# Tuning a minibinder against a bacterial mutase

Our starting design is a 78-residue, three-helix minibinder modelled against bacterial N5-carboxyaminoimidazole ribonucleotide mutase.

Target: MKFVSIIVGSKTNYTIMSECAEILEKFGVPYELIISSALRSPERTTSYIKEAELKGAQVFIAGAGMAAHLAGLLAATTIKPVVGVPMETGPLKGEDALLSTVMMPAGMPIGTVAIGSTGAVNAAYLAIQILALQDDELRVKLQEDRISKAKKVELDSSRVEVFL

Starting binder: SKAEKKLKIRIAAYRIFRYLFAHFLEILKKYRALNPDKEKGYSEVIDETEEEIRLLDKRLESAGKAAEDLEKEILKFD

The predicted pose of the binder on its target:
């Protein structure tokens, strides 16, 4: 079964990354969400990555704290797309996580999105877009989501506009 | 063996982290110089990153000893 793997380094980041899972659920995309410290539990984390690939993980989404340890390990060990969500933690409030994921060495990219909740949502959308390249049902759902948002703007405008 | 396999995975992960931390350390130093209003924040992250590199070097040394001795002790990160 093709699915998206969401990995967070600690329980602290779970709440933000649960927003990613909610978007995947909205589109009916199978996913796993696990907590694993790449630095403190490198064997468990590496074993999970390999098992997830064998089970059908197509995209990995990592909540990336200071120095992006988890996302970096993913990018170094899998050729599947890795999306990094920088967490607003530490003394630079996420700038360090942003820099560490964006400035990866050549050949080992992380697709970095926004810091925090906006990033968690956009990571899910990016993963869905990647899956939709070979899944017509998801492609249609994405198109319908865009249409629904455009109609909402038109409806809100008609409610406040005054014509003679 | 299972113990040998786990140790190899750990060493590989530590080497990846050491490489990425060293790479990131140079980026942080550059951005500290570019952002004097955030110097304290960058210096704290730089100090933390340098400490993590020091700990990784210690863990890599301990892993090498464990592999040679064959006696026991899984590295602290087990």
């Amino acid at each position: 079964m093709k699915f998206v793997s969401i990995i967070v380094g600690s329980k602290t980041n779970y709440t933000i990354m649960s927003e990613c899972a909610e978007i995947l659920e909205k589109f009916g995309v199978p996913y796993e969400l696990i907590i694993s410290s790449a630095l403190r539990s490198p064997e468990r984390t590496t074993s999970y990555i390999k098992e997830a690939e064998l089970k059908g993980a197509q995209v990995f989404i990592a909540g990336a704290g200071m120095a992006a340890h988890l996302a970096g390990l993913l990018a170094a060990t899998t050729i599947k797309p890795v999306v990094g969500v920088p967490m607003e933690t530490g003394p630079l409030k996420g700038e360090d996580a942003l820099l560490s994921t964006v400035m990866m060495p050549a050949g080992m990219p992380i697709g970095t999105v926004a810091i925090g909740s906006t990033g968690a949502v956009n990571a899910a959308y990016l993963a869905i877009q990647i899956l939709a390249l070979q899944d017509d049902e998801l492609r249609v759902k994405l198109q319908e989501d865009r249409i629904s948002k455009a109609k909402k703007v038109e409806l809100d405008s008609s409610r406040v506009e005054v014509f003679l | 063996s299972k113990a040998e396999k786990k140790l190899k995975i750990r060493i590989a992960a530590y080497r990846i982290f050491r490489y990425l931390f060293a790479h990131f350390l140079e980026i942080l130093k550059k951005y500290r110089a570019l952002n004097p209003d955030k110097e304290k924040g960058y210096s704290e992250v730089i100090d933390e990153t340098e400490e993590e590199i020091r700990l990784l070097d210690k863990r890599l040394e301990s892993a090498g000893k464990a592999a040679e001795d064959l006696e026991k002790e899984i590295l602290k990160f087990d």

The binder's first helix lies across a largely nonpolar stretch of the target, reaching from E43 past H69 to P105. Its second helix covers target M66, P91 and L92. At the edges, binder R10 and K38 form salt bridges with target E43 and E95.

All structures and outcomes here are computed, with no experimental confirmation. Each variant adds mutations to the current lead, the best design so far.

## Variant 1: F24->S, I27->L, E44->L

Binder F24 rests against target A67, D96, L99 and S100, while I27 meets target M103 and E44 meets target P91.

Once these mutations are made, the binder is predicted to grip about as tightly as the starting design, which remains the lead. S24 hydrogen-bonds to target S100, and L27 extends to target L99. These additions may offset the missing ring.

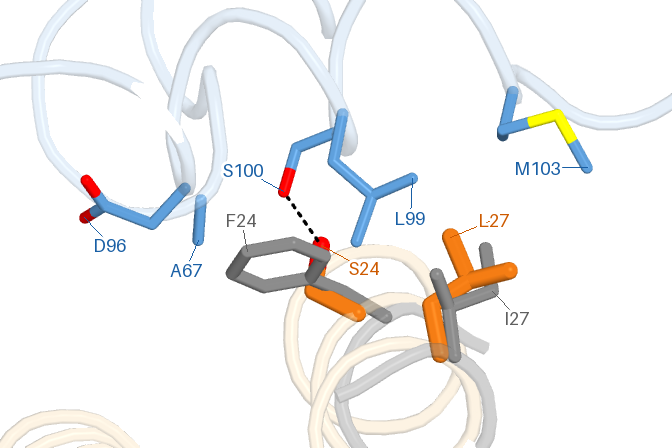
F24->S and I27->L near target A67, L99, S100 and M103, with old side chains gray, new ones orange and target residues blue. Each close-up shows one of several predicted models, with close polar atoms joined by dashes; the text goes by what most predictions agree on, which may be fewer bonds.

## Variant 2: F17->Y, E44->M, F77->L

Binder F17 sits among target A38, L39, H69 and L73. E44 touches target P91, and F77 has no lasting contact.

In this model, the mutations appear to leave the binder worse at binding, so they are dropped. The new residues keep the same partners. Tyrosine's hydroxyl may be awkward in this mostly nonpolar patch, but the contacts don't show a cause.

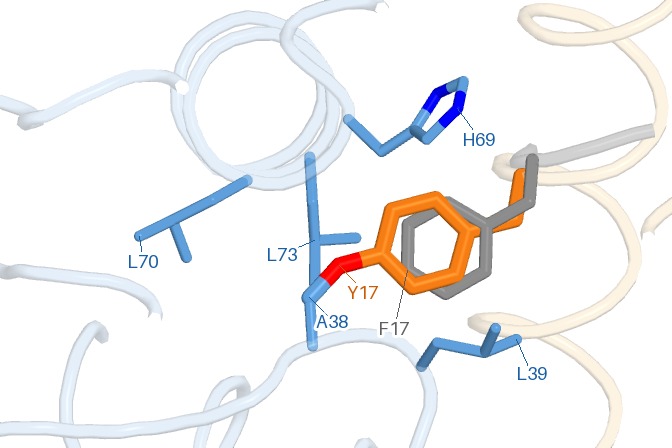
F17->Y beside target A38, L39, H69 and L73.

## Variant 3: K6->E, F24->H, E52->M

Binder K6 only grazes target E43, as E52 does target L39. F24 lies against target A67, D96, L99 and S100.

Relative to the current lead, this variant is predicted to bind better, and it takes over. H24 hydrogen-bonds to the backbone at target A67 and S100, and M52 settles against target L39. Histidine plausibly adds polar bonding while preserving a ring's shape, and methionine suits a leucine neighbor. Either could be responsible.

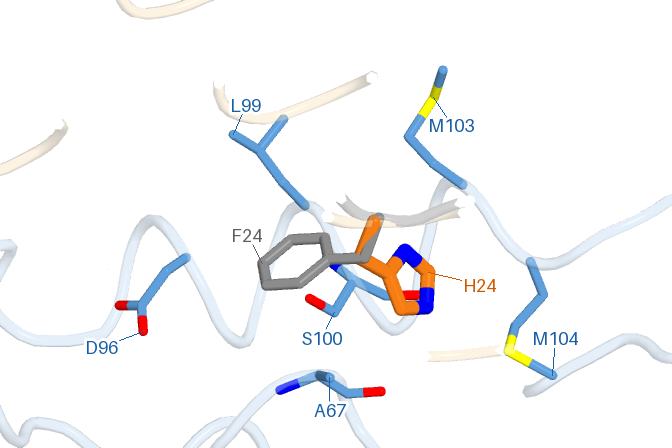
F24->H among target A67, D96, L99 and S100.

## Variant 4: F17->L, D37->E, E71->D

Binder F17 contacts target A38, L39, H69 and L73, whereas D37 and E71 have no regular partner.

With these mutations, the modelled grip is about as tight as before, and the lead stands. L17 loses target L73 but retains the rest, and binder F21 replaces M52 against target L39. An aromatic ring seems optional at position 17.

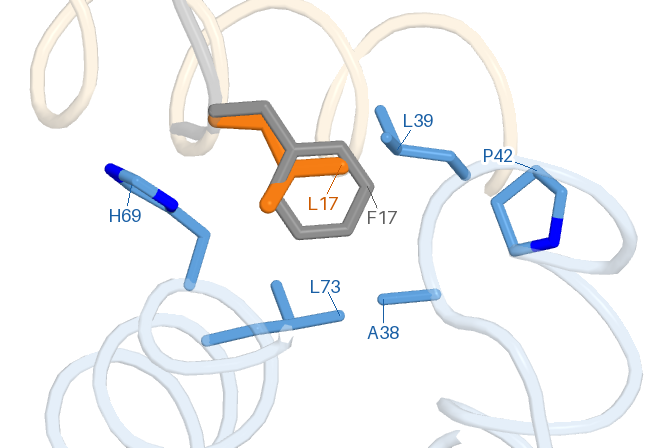
F17->L near target A38, L39, H69 and L73.

## Variant 5: I27->K, E48->L, M52->Q

Binder I27 leans on target M103 and M52 on target L39, while E48 skims target M66.

In this model, binding comes out weaker, and the mutations are discarded. K27 still reaches target M103 and L48 meets target M66, but Q52 largely lets go of target L39. Binder R59 also loses its backbone bond there. Polar replacements at 27 and 52 may cost more than the leucine adds.

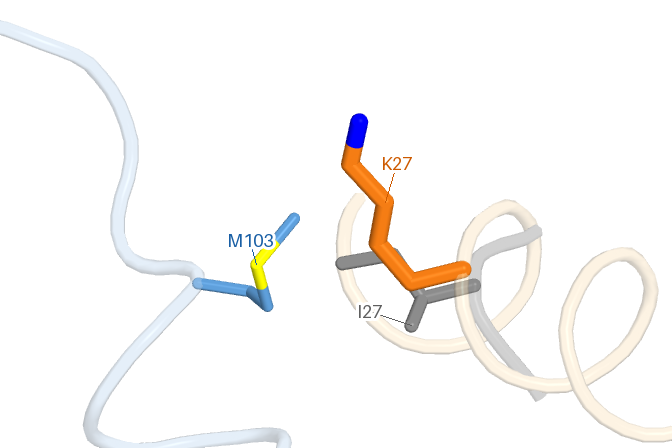
I27->K next to target M103.

## Variant 6: I16->A, K38->Y, Y42->L

Binder I16 covers target L73 and A76, K38 pairs with target E95, and Y42 rests on target L92.

Relative to the current lead, predicted binding is far worse, so the lead is unchanged. The model cannot place this binder reliably, leaving no new contacts to read. Shrinking nonpolar anchors while removing a charge pair may simply take away too much.

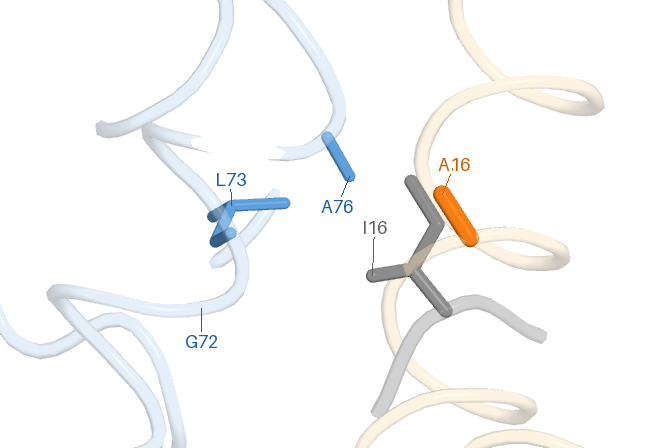
I16->A with target G72, L73 and A76.

## Variant 7: L20->K, H23->Y, V45->H

Binder L20 lies over target G72 and M104. H23 bonds to the backbone of target M103 and touches P105, while V45 nestles against target P91, L92 and D96.

Once these mutations are made, the binder is expected to grip far more loosely, and they are set aside. No dependable arrangement of the complex emerges. Burying lysine's charge at position 20 is a plausible cause, though losing the H23 bond or crowding position 45 could also matter.

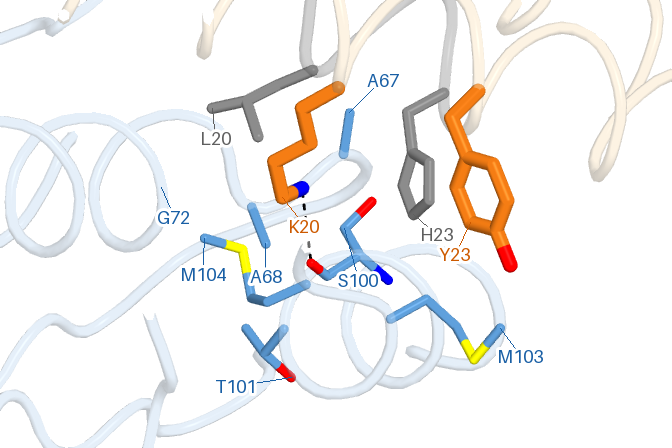
L20->K and H23->Y near target G72, M103 and M104.

## Variant 8: R10->Y, L28->Q, E48->K

Binder R10 forms a salt bridge with target E43. L28 and E48 just brush target D96 and M66, respectively.

In this model, the binder appears much worse at binding, and the lead stays. Y10 hardly reaches target E43, and although K48 contacts target M66, binder F21 no longer does. The missing salt bridge is a likely contributor, perhaps compounded by a positive charge against methionine.

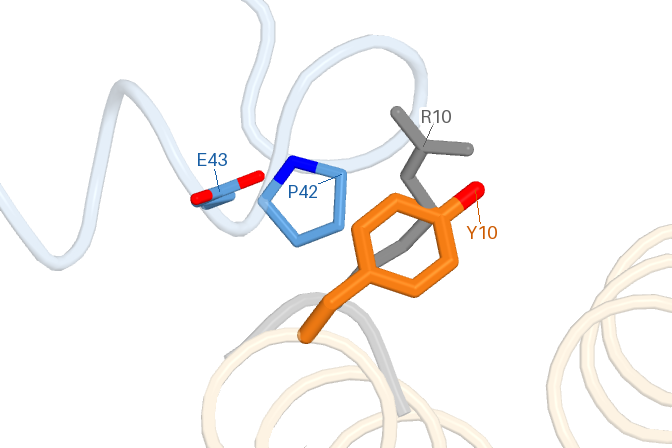
R10->Y beside target P42 and E43.

## Variant 9: E48->M, R59->Y, A63->D

Binder E48 has marginal contact with target M66, R59 bonds to the backbone of target L39, and A63 has no stable partner.

Relative to the current lead, this variant is predicted to bind better and becomes the new lead. M48 lies against target M66, a natural nonpolar pairing. Y59 and D63 stay clear of the target, but binder R10 and Y14 gain bonds to the backbone of target R40 and L39. Since leucine at 48 also reached target M66 in a weaker variant, that contact alone may not explain the gain.

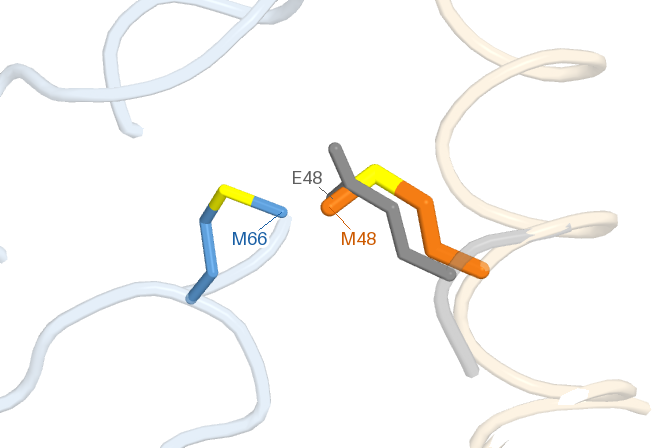
E48->M next to target M66.

## Variant 10: Y14->A, F17->I, L20->F

Binder Y14 bonds to the backbone of target L39 and touches P42. F17 meets target A38, L39, H69 and L73, and L20 meets target G72, M104 and P105.

With these mutations, the predicted grip loosens, so none is kept. A14 loses touch with the target, I17 gives up target L73, and F20 trades target P105 for M108. Binder R10's backbone bond also disappears. Weaker anchoring along the target's L39 loop is a reasonable suspect.

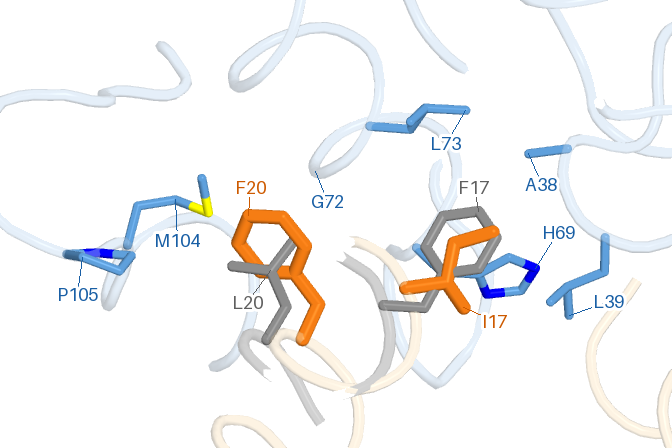
L20->F and F17->I near target L39, H69, G72 and M104.

## Variant 11: H24->Y, I27->M, G41->I

Binder H24 now contacts target D96, L99 and S100. I27 touches target M103, and G41 grazes target P91 and L92.

In this model, the mutations appear to weaken binding and are not carried forward. I41 makes fuller contact, and Y24 hydrogen-bonds to target D96. However, Y24 leaves target L99 and S100, M27 leaves target M103, and binder L20 slips off target P105. The added bulk may shift the helices.

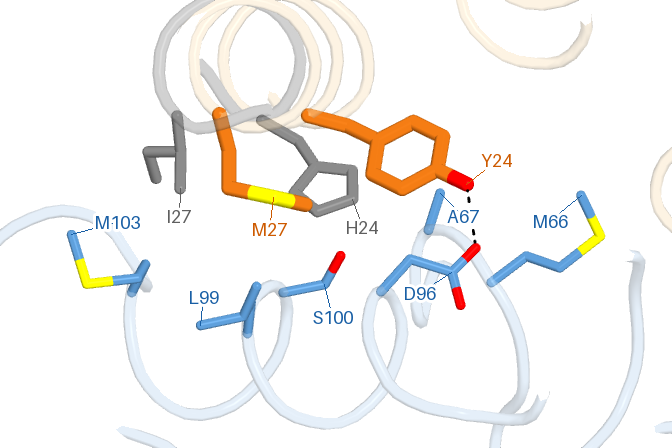
H24->Y and I27->M around target M66, D96, L99 and M103.

## Variant 12: I9->T, F17->L, E73->F

Binder I9 touches target E43 and T46, and F17 spans target A38, L39, H69 and L73. Binder E73 makes no consistent contact.

Relative to the current lead, predicted binding improves, and this variant replaces it. T9 and L17 cover less of the target and F73 stays off it, yet binder A13, I16 and L20 gain target P42, L73 and H69, respectively. Smaller side chains may let the first helix sit closer. F17->L was part of a neutral variant earlier, so it cannot claim the credit alone.

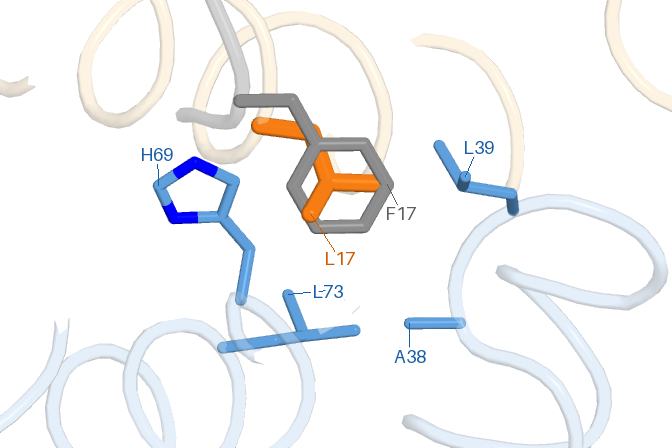
F17->L among target A38, L39, H69 and L73.

## Variant 13: E6->K, L17->Y, D63->A

Binder E6 skims target E43, L17 rests on target A38 and H69, and D63 has no persistent partner.

Once these mutations are made, the computed grip is looser, and the lead holds. K6 contacts target E43, while Y17 reaches target L39 and L73 and bonds to the backbone of A38. Meanwhile, binder A13 and L20 lose their recently gained contacts, suggesting that the ring props the helix away.

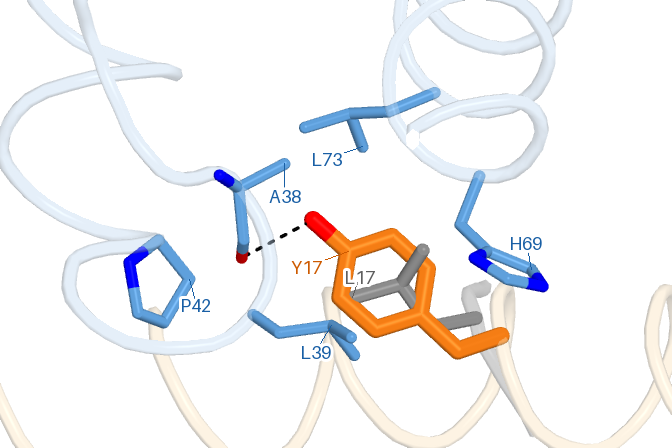
L17->Y beside target A38, L39, H69 and L73.

## Variant 14: L17->K, I74->V, D78->N

Binder L17 meets target A38 and H69, I74 lies against target L39 and R40, and D78 forms a salt bridge with that arginine.

In this model, the binder appears worse at binding, so the mutations are dropped. K17 swaps target H69 for L39, V74 keeps its partners, and N78 gives up the salt bridge for a backbone hydrogen bond with target S10. Both the lost charge pair and a lysine in nonpolar surroundings could hurt.

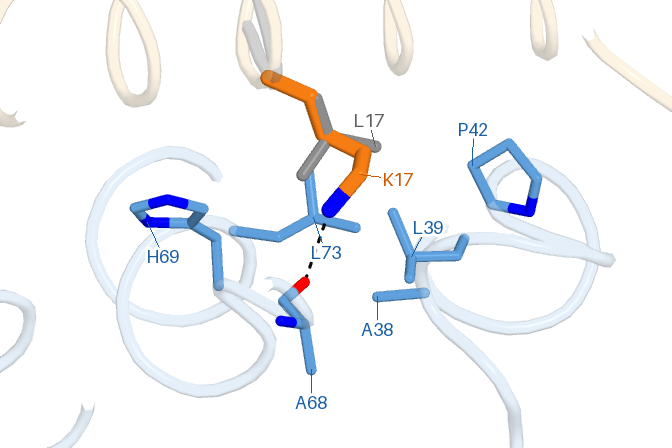
L17->K near target A38, L39 and H69.

## Variant 15: A13->I, H24->R, Y42->R

Binder A13 touches target P42. H24 contacts target H69, L99 and S100 and bonds to the backbone of D96. Y42 covers target L92 and bonds to E95.

Relative to the current lead, predicted binding is far worse, and the variant is rejected. R24 forms a salt bridge with target D96, and I13 adds target T46 and L73. But R42 scarcely reaches target L92, and binder I16, L20 and Y31 each lose a partner. The larger residues at 13 and 24 may disturb the surrounding fit.

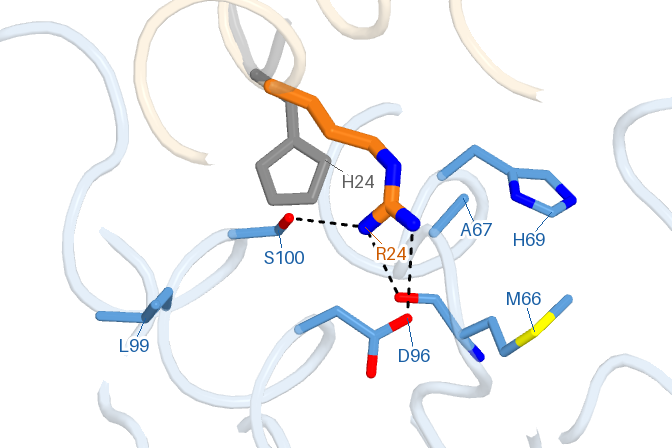
H24->R among target M66, A67, D96 and S100.

## What this target wants

The best design is variant 12, which also carries the mutations of variants 3 and 9. It is predicted to bind far better than the start, with a confidently modelled interface.

Final binder: SKAEKELKTRIAAYRILRYLFAHHLEILKKYRALNPDKEKGYSEVIDMTEEMIRLLDKYLESDGKAAEDLEKFILKFD

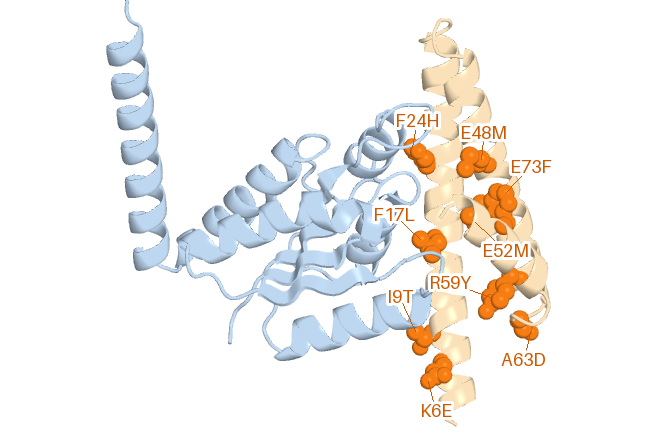
The final complex, with the target pale blue, the binder pale orange and side chains that differ from the start as orange spheres.

Because mutations came in groups, preferences at single positions are inferences. The predictions favor a nonpolar core of binder I16, L17, L20 and I27 over the target surface around H69, L73, M103 and M104, with a small residue at binder position 13. On the second helix, they favor V45 against target P91 and L92, and methionines at 48 and 52 against target M66 and L39.

They also favor rings that can hydrogen-bond: binder Y14, H23 and H24 to the target backbone, and Y42 to target E95. At the rim, they favor pairing binder R10, K38 and D78 with target E43, E95 and R40.

The changes to avoid, going by these predictions, are positive charges at binder positions 17, 20, 24, 27 and 48, tyrosine at 17 or 24, and removal of the rim's salt bridges. A new contact seems to be worth little if it pulls neighboring residues off the target.